Target, Putative isochorismatase family protein: MEKTALLIIDMQNDFVLEGRPLKVAGARLVIPKIQAVLGEFRKRSLPVFHVLRVHRADGSDVEITRQDLFRKSPFAVEGTPGAAVIGELEPRSGEYILTKTRMSAFIGTELDLMLRTLGVTRLFVCGIQTPNCIRTTVFDGIAYNYPVVLVDDATGASSEEVHRANVRDMQNIGVRIAKAADVPGLLD

Starting design, a 65-residue minibinder: GEDIKFPLDDMDDPRKAEAEIEKISSKKGLTDKQITAVIIEVMKKKPKSEKEFYDYLDKLIEKYK

Predicted starting complex, target first:
């Protein structure tokens, strides 16, 4: 029996809401599909990981390419509303909050340890942004020998061209590309 | 073609519709949270014409105002 977990990547106020430091254009467009997928996992009591970028206020854990941006306009700062999951995807008791300081959910985190401990053997991935945190997490997931299903229409980027190119790259390395509507059948 | 469809029906990139919703809703004084709710409802409704899109958008703006 295959145990599947859902990773919802970076659906945080600072990345989704208008006027926020690293708002991703198009992020709000995928919320209904993420809600649909999340609902299917909740119905089946399957593991859900809310994967969040969270930085120390002093920027000491920010990667080198974003340090200047963080100094000018701090983002995803621990303990601020900006770092919180958007209300439309409010985490429930029993769902996991996994924090990261890099694009990939696997880098410097307990994700692989938790997945192995829970007996998870397949990952479903949704959220933002397709060319960044999604891509790096998916590539690392494959590298750690997890079968990965990318939920295409529950995954967003600021450009459709960029989204399509990255989905194609993921498909070419063996990632399964699905739509939110296909998820119930893939879980049953 | 026969019709010029508003982006939500035949658009390859729904981000244009998102931008239009944002523009109109912001001008009407909706908050970021209210605008997000409007965007979500429009995406679920999937209006099939320019007239339906704007009629529905107007209804939602009054609902959240």
């Amino acid at each position: 029996m295959e145990k599947t977990a859902l990773l919802i990547i970076d659906m945080q106020n600072d990345f989704v809401l208008e006027g926020r430091p690293l708002k991703v254009a198009g992020a709000r467009l995928v919320i209904p599909k993420i809600q649909a997928v999340l609902g299917e996992f909740r119905k089946r009591s399957l593991p859900v990981f809310h994967v969040l970028r969270v930085h120390r206020a002093d920027g000491s854990d920010v990667e080198i390419t974003r340090q200047d941006l963080f100094r000018k306009s701090p983002f995803a700062v621990e303990g601020t509303p900006g770092a919180a999951v958007i209300g439309e995807l409010e985490p429930r008791s029993g769902e996991y909050i996994l924090t990261k300081t890099r694009m990939s959910a696997f880098i410097g985190t307990e994700l692989d340890l938790m997945l192995r401990t829970l007996g998870v053997t397949r990952l479903f991935v949704c959220g933002i942004q397709t060319p960044n945190c999604i891509r790096t997490t998916v590539f690392d997931g494959i590298a750690y020998n997890y079968p990965v299903v990318l939920v295409d229409d529950a995954t967003g980027a600021s450009s459709e061209e960029v989204h399509r190119a990255n989905v194609r790259d993921m498909q070419n390395i063996g990632v399964r590309i699905a739509k939110a509507a296909d998820v119930p059948g893939l879980l049953d | 073609g026969e019709d010029i469809k508003f982006p939500l029906d035949d658009m390859d990139d729904p981000r244009k519709a998102e931008a239009e919703i944002e523009k109109i809703s912001s001008k009407k004084g909706l908050t970021d949270k209210q605008i997000t709710a409007v965007i979500i409802e429009v995406m679920k409704k999937k209006p099939k014409s320019e007239k339906e899109f704007y009629d529905y958008l107007d209804k939602l703006i009054e609902k959240y105002k």

The structures here are computed, and the changes in binding are a model's predictions, not experimental observations.

## Mutant 1: D13H and D32R

The first mutant combines two swaps, D13H in the binder's helix 1 and D32R in its helix 2, and it is predicted to diminish binding relative to the starting design. D13H removes a negative charge, while D32R replaces a negative charge with a positive one. Neither the starting design nor this mutant settles into a pose the model trusts, so there are no reliable contacts to compare and the loss stays unexplained. The starting design remains the working design, the one that every new mutant is built on and compared with.

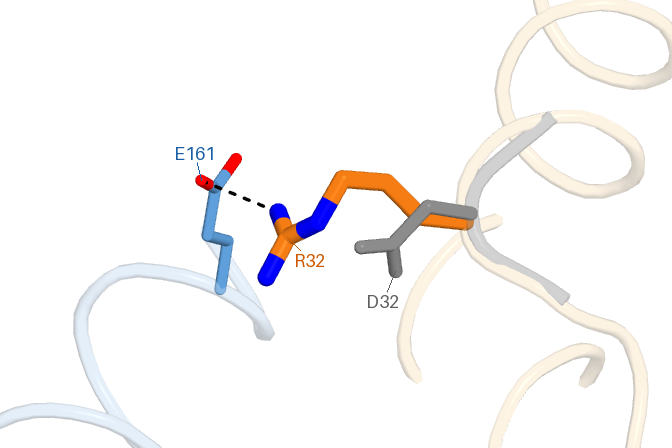
D32R, with the old side chain in gray, the new one in orange and target residue E161 in blue; the old binder is laid onto the new pose. The close-ups each come from a single predicted structure, whose polar contacts are dashed; a bond that most other predictions lack is treated as absent in the text.

## Mutant 2: P14K

A single swap in helix 1, P14K, is predicted to stabilize the complex, and it is carried forward. The binder now has a trusted pose, in which K14 only grazes target L29. That light touch seems too little to account for the gain. A likelier reason is the loss of proline, whose ring restricts the backbone and leaves it without the N–H that helices use for hydrogen bonding. With no trusted pose for the earlier design, this remains an inference.

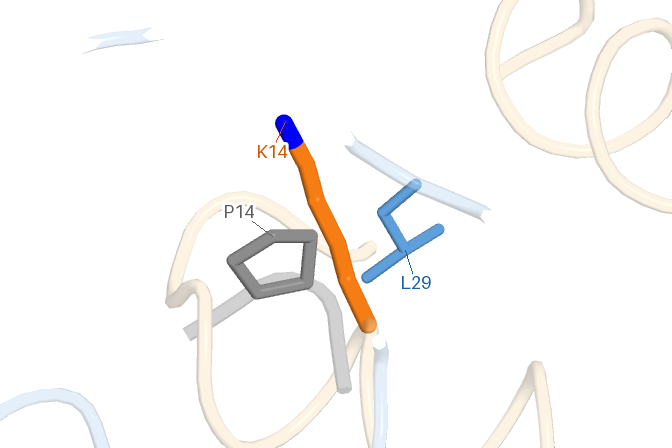
P14K beside target residue L29.

## Mutant 3: R15E and E18R

Two swaps in helix 1, R15E and E18R, exchange a positive and a negative residue, and a large predicted loss of binding follows. In the working design, R15 forms a salt bridge with target E160, hydrogen-bonds to the backbone of A157, and rests against A25, G26, S158 and S159. The binder's E18 hydrogen-bonds to the backbone of target G26, A27 and R28. The mutant has no trusted pose, so its new contacts are unknown. A plausible reason is charge: E15 would face the acidic E160, and R18 would sit near the basic R28. The pair cannot show which swap costs more. The working design stays as it was.

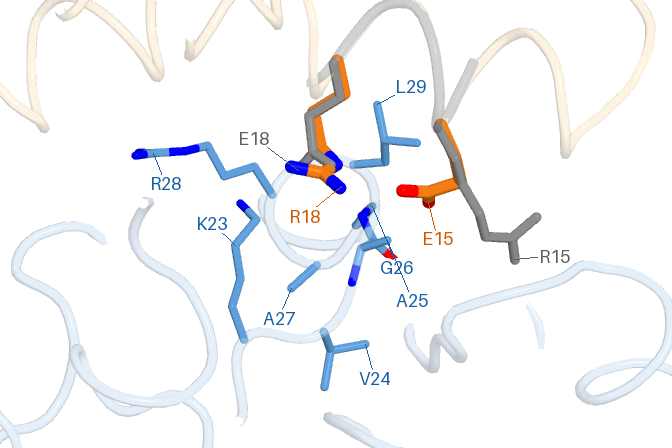
R15E and E18R, laid onto the earlier design's pose, with target residues K23, V24, A25, G26, A27, R28 and L29.

## Mutant 4: K14R and R15Y

K14R and R15Y, neighbors in helix 1, are together predicted to destabilize the complex strongly. K14R keeps the positive charge at a position that has only a slight contact with target L29. R15Y gives up the charge that pairs with target E160, replacing it with a neutral aromatic ring. Losing that pairing may contribute, but the model finds no dependable pose for the mutant, and the two swaps are not separated. Neither is kept.

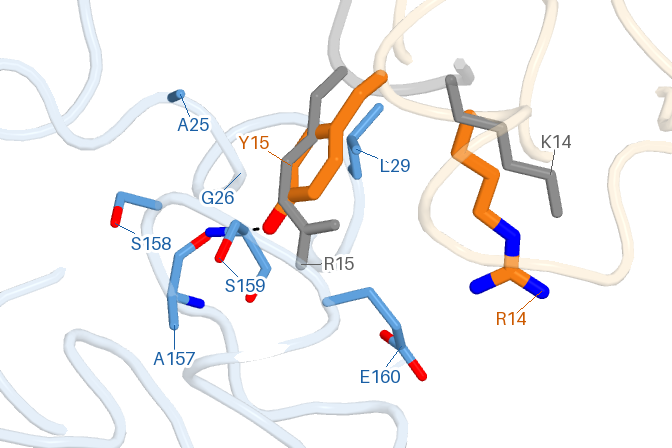
K14R and R15Y near target residues A25, G26, L29, A157, S158, S159 and E160.

## Mutant 5: R15Y and T36V

Here R15Y in helix 1 is joined by T36V in helix 2, and the pair is predicted to diminish binding. This time the pose holds. Y15 keeps the hydrogen bond to the backbone of target A157 and still rests against A25, G26 and S159, adding L29, but the salt bridge with E160 is gone. At position 36, threonine's hydrogen bonds to target R28 and E88 give way to valine's nonpolar contact with R28.

Nearby, D12 loses its hydrogen bond to the backbone of E160, while the binder's E18 gains a salt bridge with target R28. The likely reason for the net loss is that polar and charged partners are left unmatched, though the shares of the two swaps are unknown. The working design is unchanged.

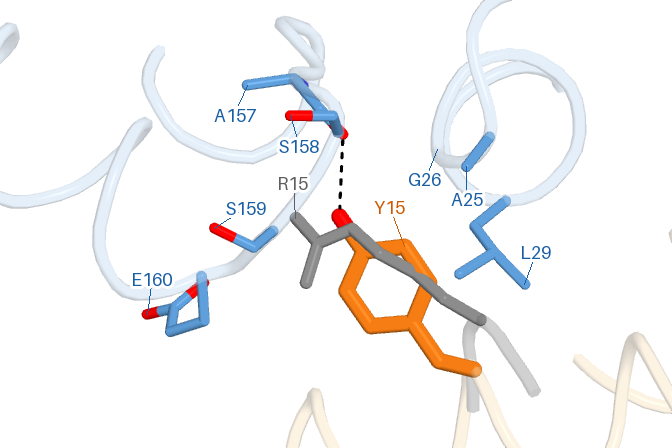
R15Y near target residues A25, G26, L29, A157, S158, S159 and E160.

## Mutant 6: K23E and T36F

K23E in helix 1 and T36F in helix 2 bring a predicted loss of binding. Position 23 has no lasting contact with the target before or after its charge reversal. F36 covers more of the target than threonine did, touching R28, I31, P32 and E88, but it cannot make the old side-chain hydrogen bonds to R28 and E88. The binder's E18 also loses its hydrogen bonds to the backbone of A27 and R28.

Greater nonpolar contact apparently does not repay the lost polar contacts, although K23E may play a part too. Both swaps are dropped.

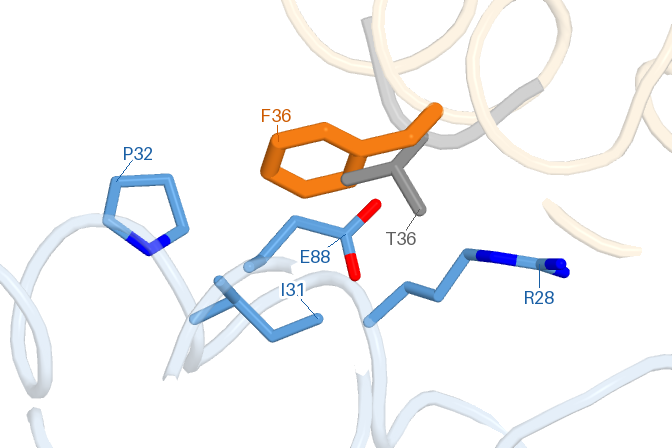
T36F near target residues R28, I31, P32 and E88.

## Mutant 7: E18Y

E18Y, alone in helix 1, is predicted to destabilize the complex by a large margin. The glutamate it replaces hydrogen-bonds to the backbone of target G26, A27 and R28, and also lies against G26 and R28. Tyrosine is bulkier and carries no negative charge to offer the basic R28, which probably matters here. The model reaches no trusted pose with Y18, so the replacement contacts cannot be read. E18 stays in the working design.

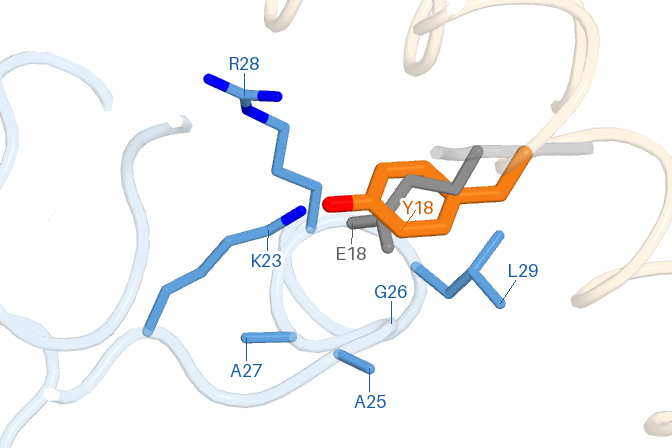
E18Y near target residues K23, A25, G26, A27, R28 and L29.

## Mutant 8: R15Y

With R15Y as the only swap, the model predicts a loss of binding. Y15 keeps the hydrogen bond to the backbone of target A157 and touches G26, L29 and S159, but it no longer reaches S158 or E160. D12 loses its hydrogen bond to the backbone of E160 as well, while I40 gains contact with I31.

Because nothing else is changed, the drop belongs to this swap. The missing positive charge opposite E160 is the most natural explanation. R15 is retained.

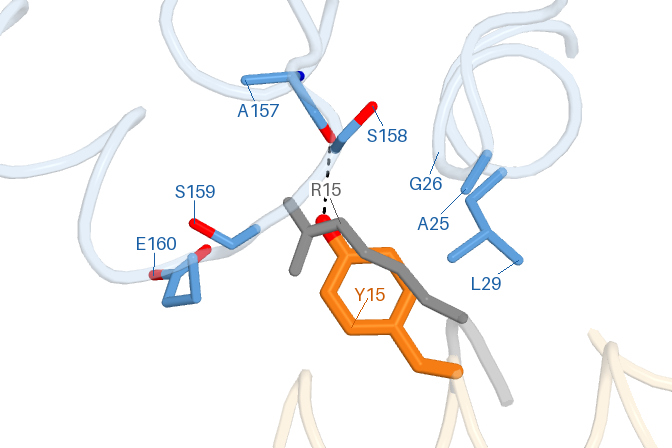
R15Y near target residues A25, G26, L29, A157, S158, S159 and E160.

## Mutant 9: E22D and D32W

E22D in helix 1 and D32W in helix 2 together produce a large predicted loss. In the working design, E22 forms salt bridges with target K23 and R28, despite lying close to the like-charged target E18. D32 forms a salt bridge with R28, hydrogen-bonds to it through its own backbone, and rests against L17.

E22D keeps the charge on a shorter side chain, whereas D32W swaps the charge for a large aromatic group. Weaker pairing with the target's basic residues is a reasonable suspicion, but without a trusted pose or separate tests it stays one. The working design does not change.

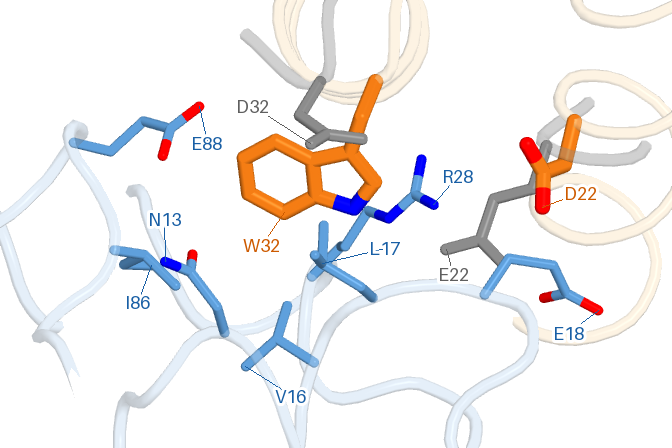
E22D and D32W near target residues N13, V16, L17, E18, R28, I86 and E88.

## Mutant 10: S25A and S49T

S25A, in helix 1, and S49T, in a loop, are together predicted to boost binding. Neither position has a lasting contact with the target, before or after, so the interface does not explain the gain. Alanine generally suits a helix better than serine, which might steady the binder itself, but the credit cannot be divided between the swaps. Both enter the working design.

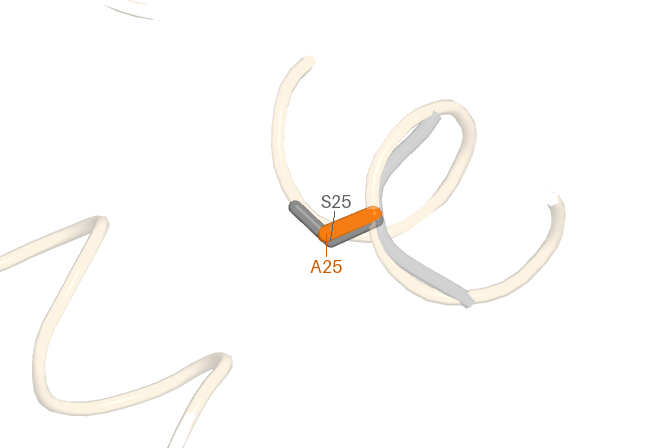
S25A, with no target residue close enough to be drawn.

## Mutant 11: T36K

T36K in helix 2 is predicted to diminish binding greatly. Threonine is small and polar, and it hydrogen-bonds to target R28 and E88. Lysine is longer and positively charged. It might have suited E88, but it also brings like charge toward R28, a possible cause of the loss. No dependable pose emerges to test that idea, and T36 remains.

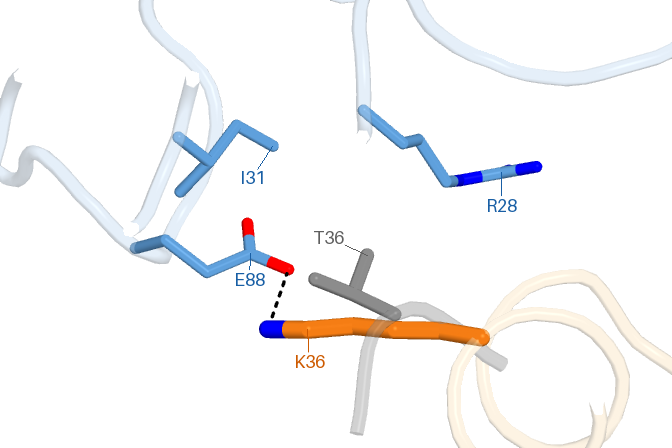
T36K near target residues R28, I31 and E88.

## Mutant 12: R15E and D32M

R15E in helix 1 and D32M in helix 2 lead to another large predicted loss. R15 still pairs with target E160 in the working design, and E15 would set negative against negative there. D32 touches L17 and makes a backbone hydrogen bond to R28, with the like-charged target E18 nearby; methionine removes the charge.

The clash of charge at position 15 is a likely contributor, but the mutant has no trusted pose and the swaps are not isolated. The working design stands.

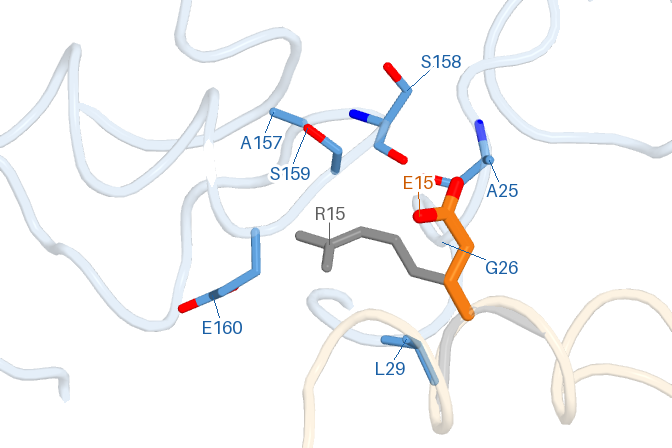
R15E, laid onto the earlier design's pose, near target residues A25, G26, L29, A157, S158, S159 and E160.

## Mutant 13: D12E

D12E, in helix 1, keeps the negative charge but lengthens the side chain, and it is predicted to destabilize the complex. D12 hydrogen-bonds to the backbone of target E160. E12 loses that bond and makes only faint contact with S159 and E160. The binder's E18 also gives up its hydrogen bond to the backbone of A27. The extra length probably fits this spot less well, even with the charge unchanged. D12 is kept.

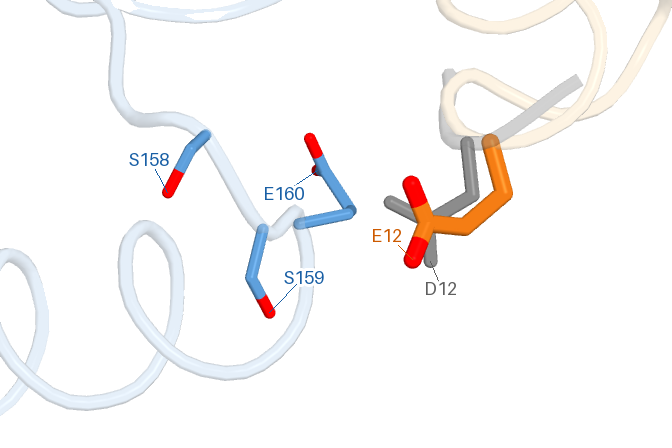
D12E near target residues S158, S159 and E160.

## Mutant 14: K33Y

For K33Y in helix 2, the model predicts a large loss of binding. The contact moves from target G87 to its neighbor E88, and the binder's E18 loses its hydrogen bond to the backbone of A27. Tyrosine lacks lysine's positive charge, which may matter close to the acidic E88, but these modest shifts do not fully explain so large a drop. K33 stays.

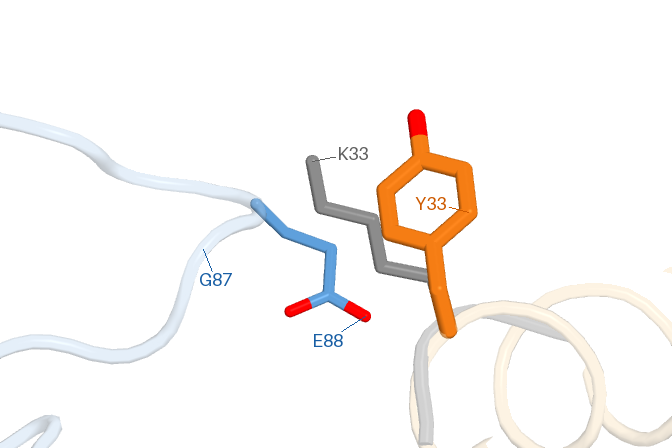
K33Y near target residues G87 and E88.

## Mutant 15: I39Y and P47Y

I39Y in helix 2 and P47Y in a loop are together predicted to stabilize the complex, and both are carried forward. I39 rests against target R28; Y39 touches both R28 and L29. Position 47 has no lasting contact with the target in either form.

Elsewhere, the binder's E18 gains a salt bridge with R28 but loses hydrogen bonds to the backbone of A27 and R28. An aromatic ring can sit favorably against both a positive charge and a nonpolar side chain, so Y39 may well help, though P47Y is not ruled out as a contributor.

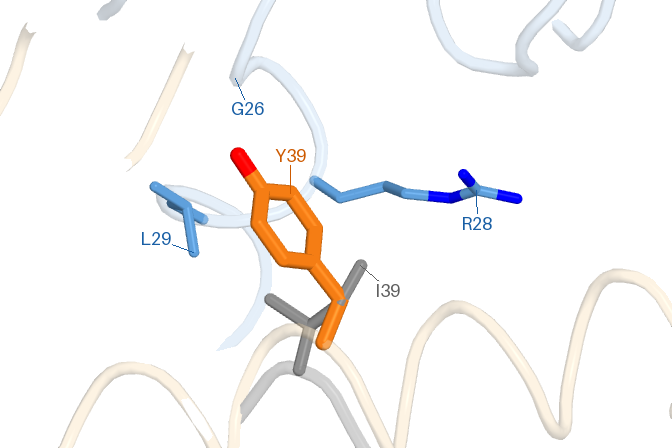
I39Y near target residues G26, R28 and L29.

## The final design

The last mutant is the best design of the run, with a large predicted gain over the start. It carries P14K, S25A, I39Y, P47Y and S49T, and its pose is one the model trusts.

Final design: GEDIKFPLDDMDDKRKAEAEIEKIASKKGLTDKQITAVYIEVMKKKYKTEKEFYDYLDKLIEKYK

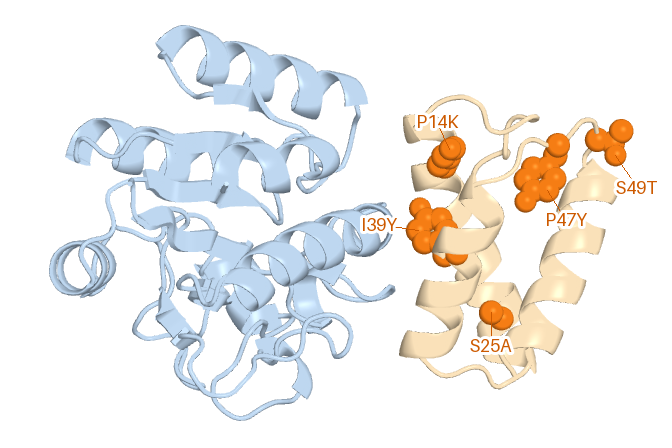
The whole final complex, with the target in pale blue, the binder in pale orange and the side chains that differ from the start as orange spheres.

## What this target wants from a binder

The predictions favor matching charge along helix 1. Position 15 wants a positive side chain for target E160: tyrosine alone is predicted to cost binding, and glutamate appears only in mutants that lose heavily. Position 18 wants a negative one near R28 and the backbone around G26. Position 12 favors aspartate over the longer glutamate. E22 also pairs with R28, but its only swap came alongside another.

On helix 2, position 36 favors a small polar residue. Lysine alone is predicted to be strongly harmful, while valine and phenylalanine fare poorly in company with other swaps. Lysine is favored over tyrosine at 33, for reasons only partly visible. Every swap of D32 accompanies a loss, but never on its own, so keeping it is sensible rather than proven. Tyrosine at 39 looks promising against R28 and L29, while M11, I40 and M43 supply untested nonpolar contacts with E160, P32 and L29.

The main things to avoid are reversing or removing charge opposite E160 and R28, and trading polar contacts for bulk alone. Residues away from the interface deserve attention too: swaps at 25 and 49 came with a predicted gain without touching the target, and replacing the proline at 14 helped with barely any contact.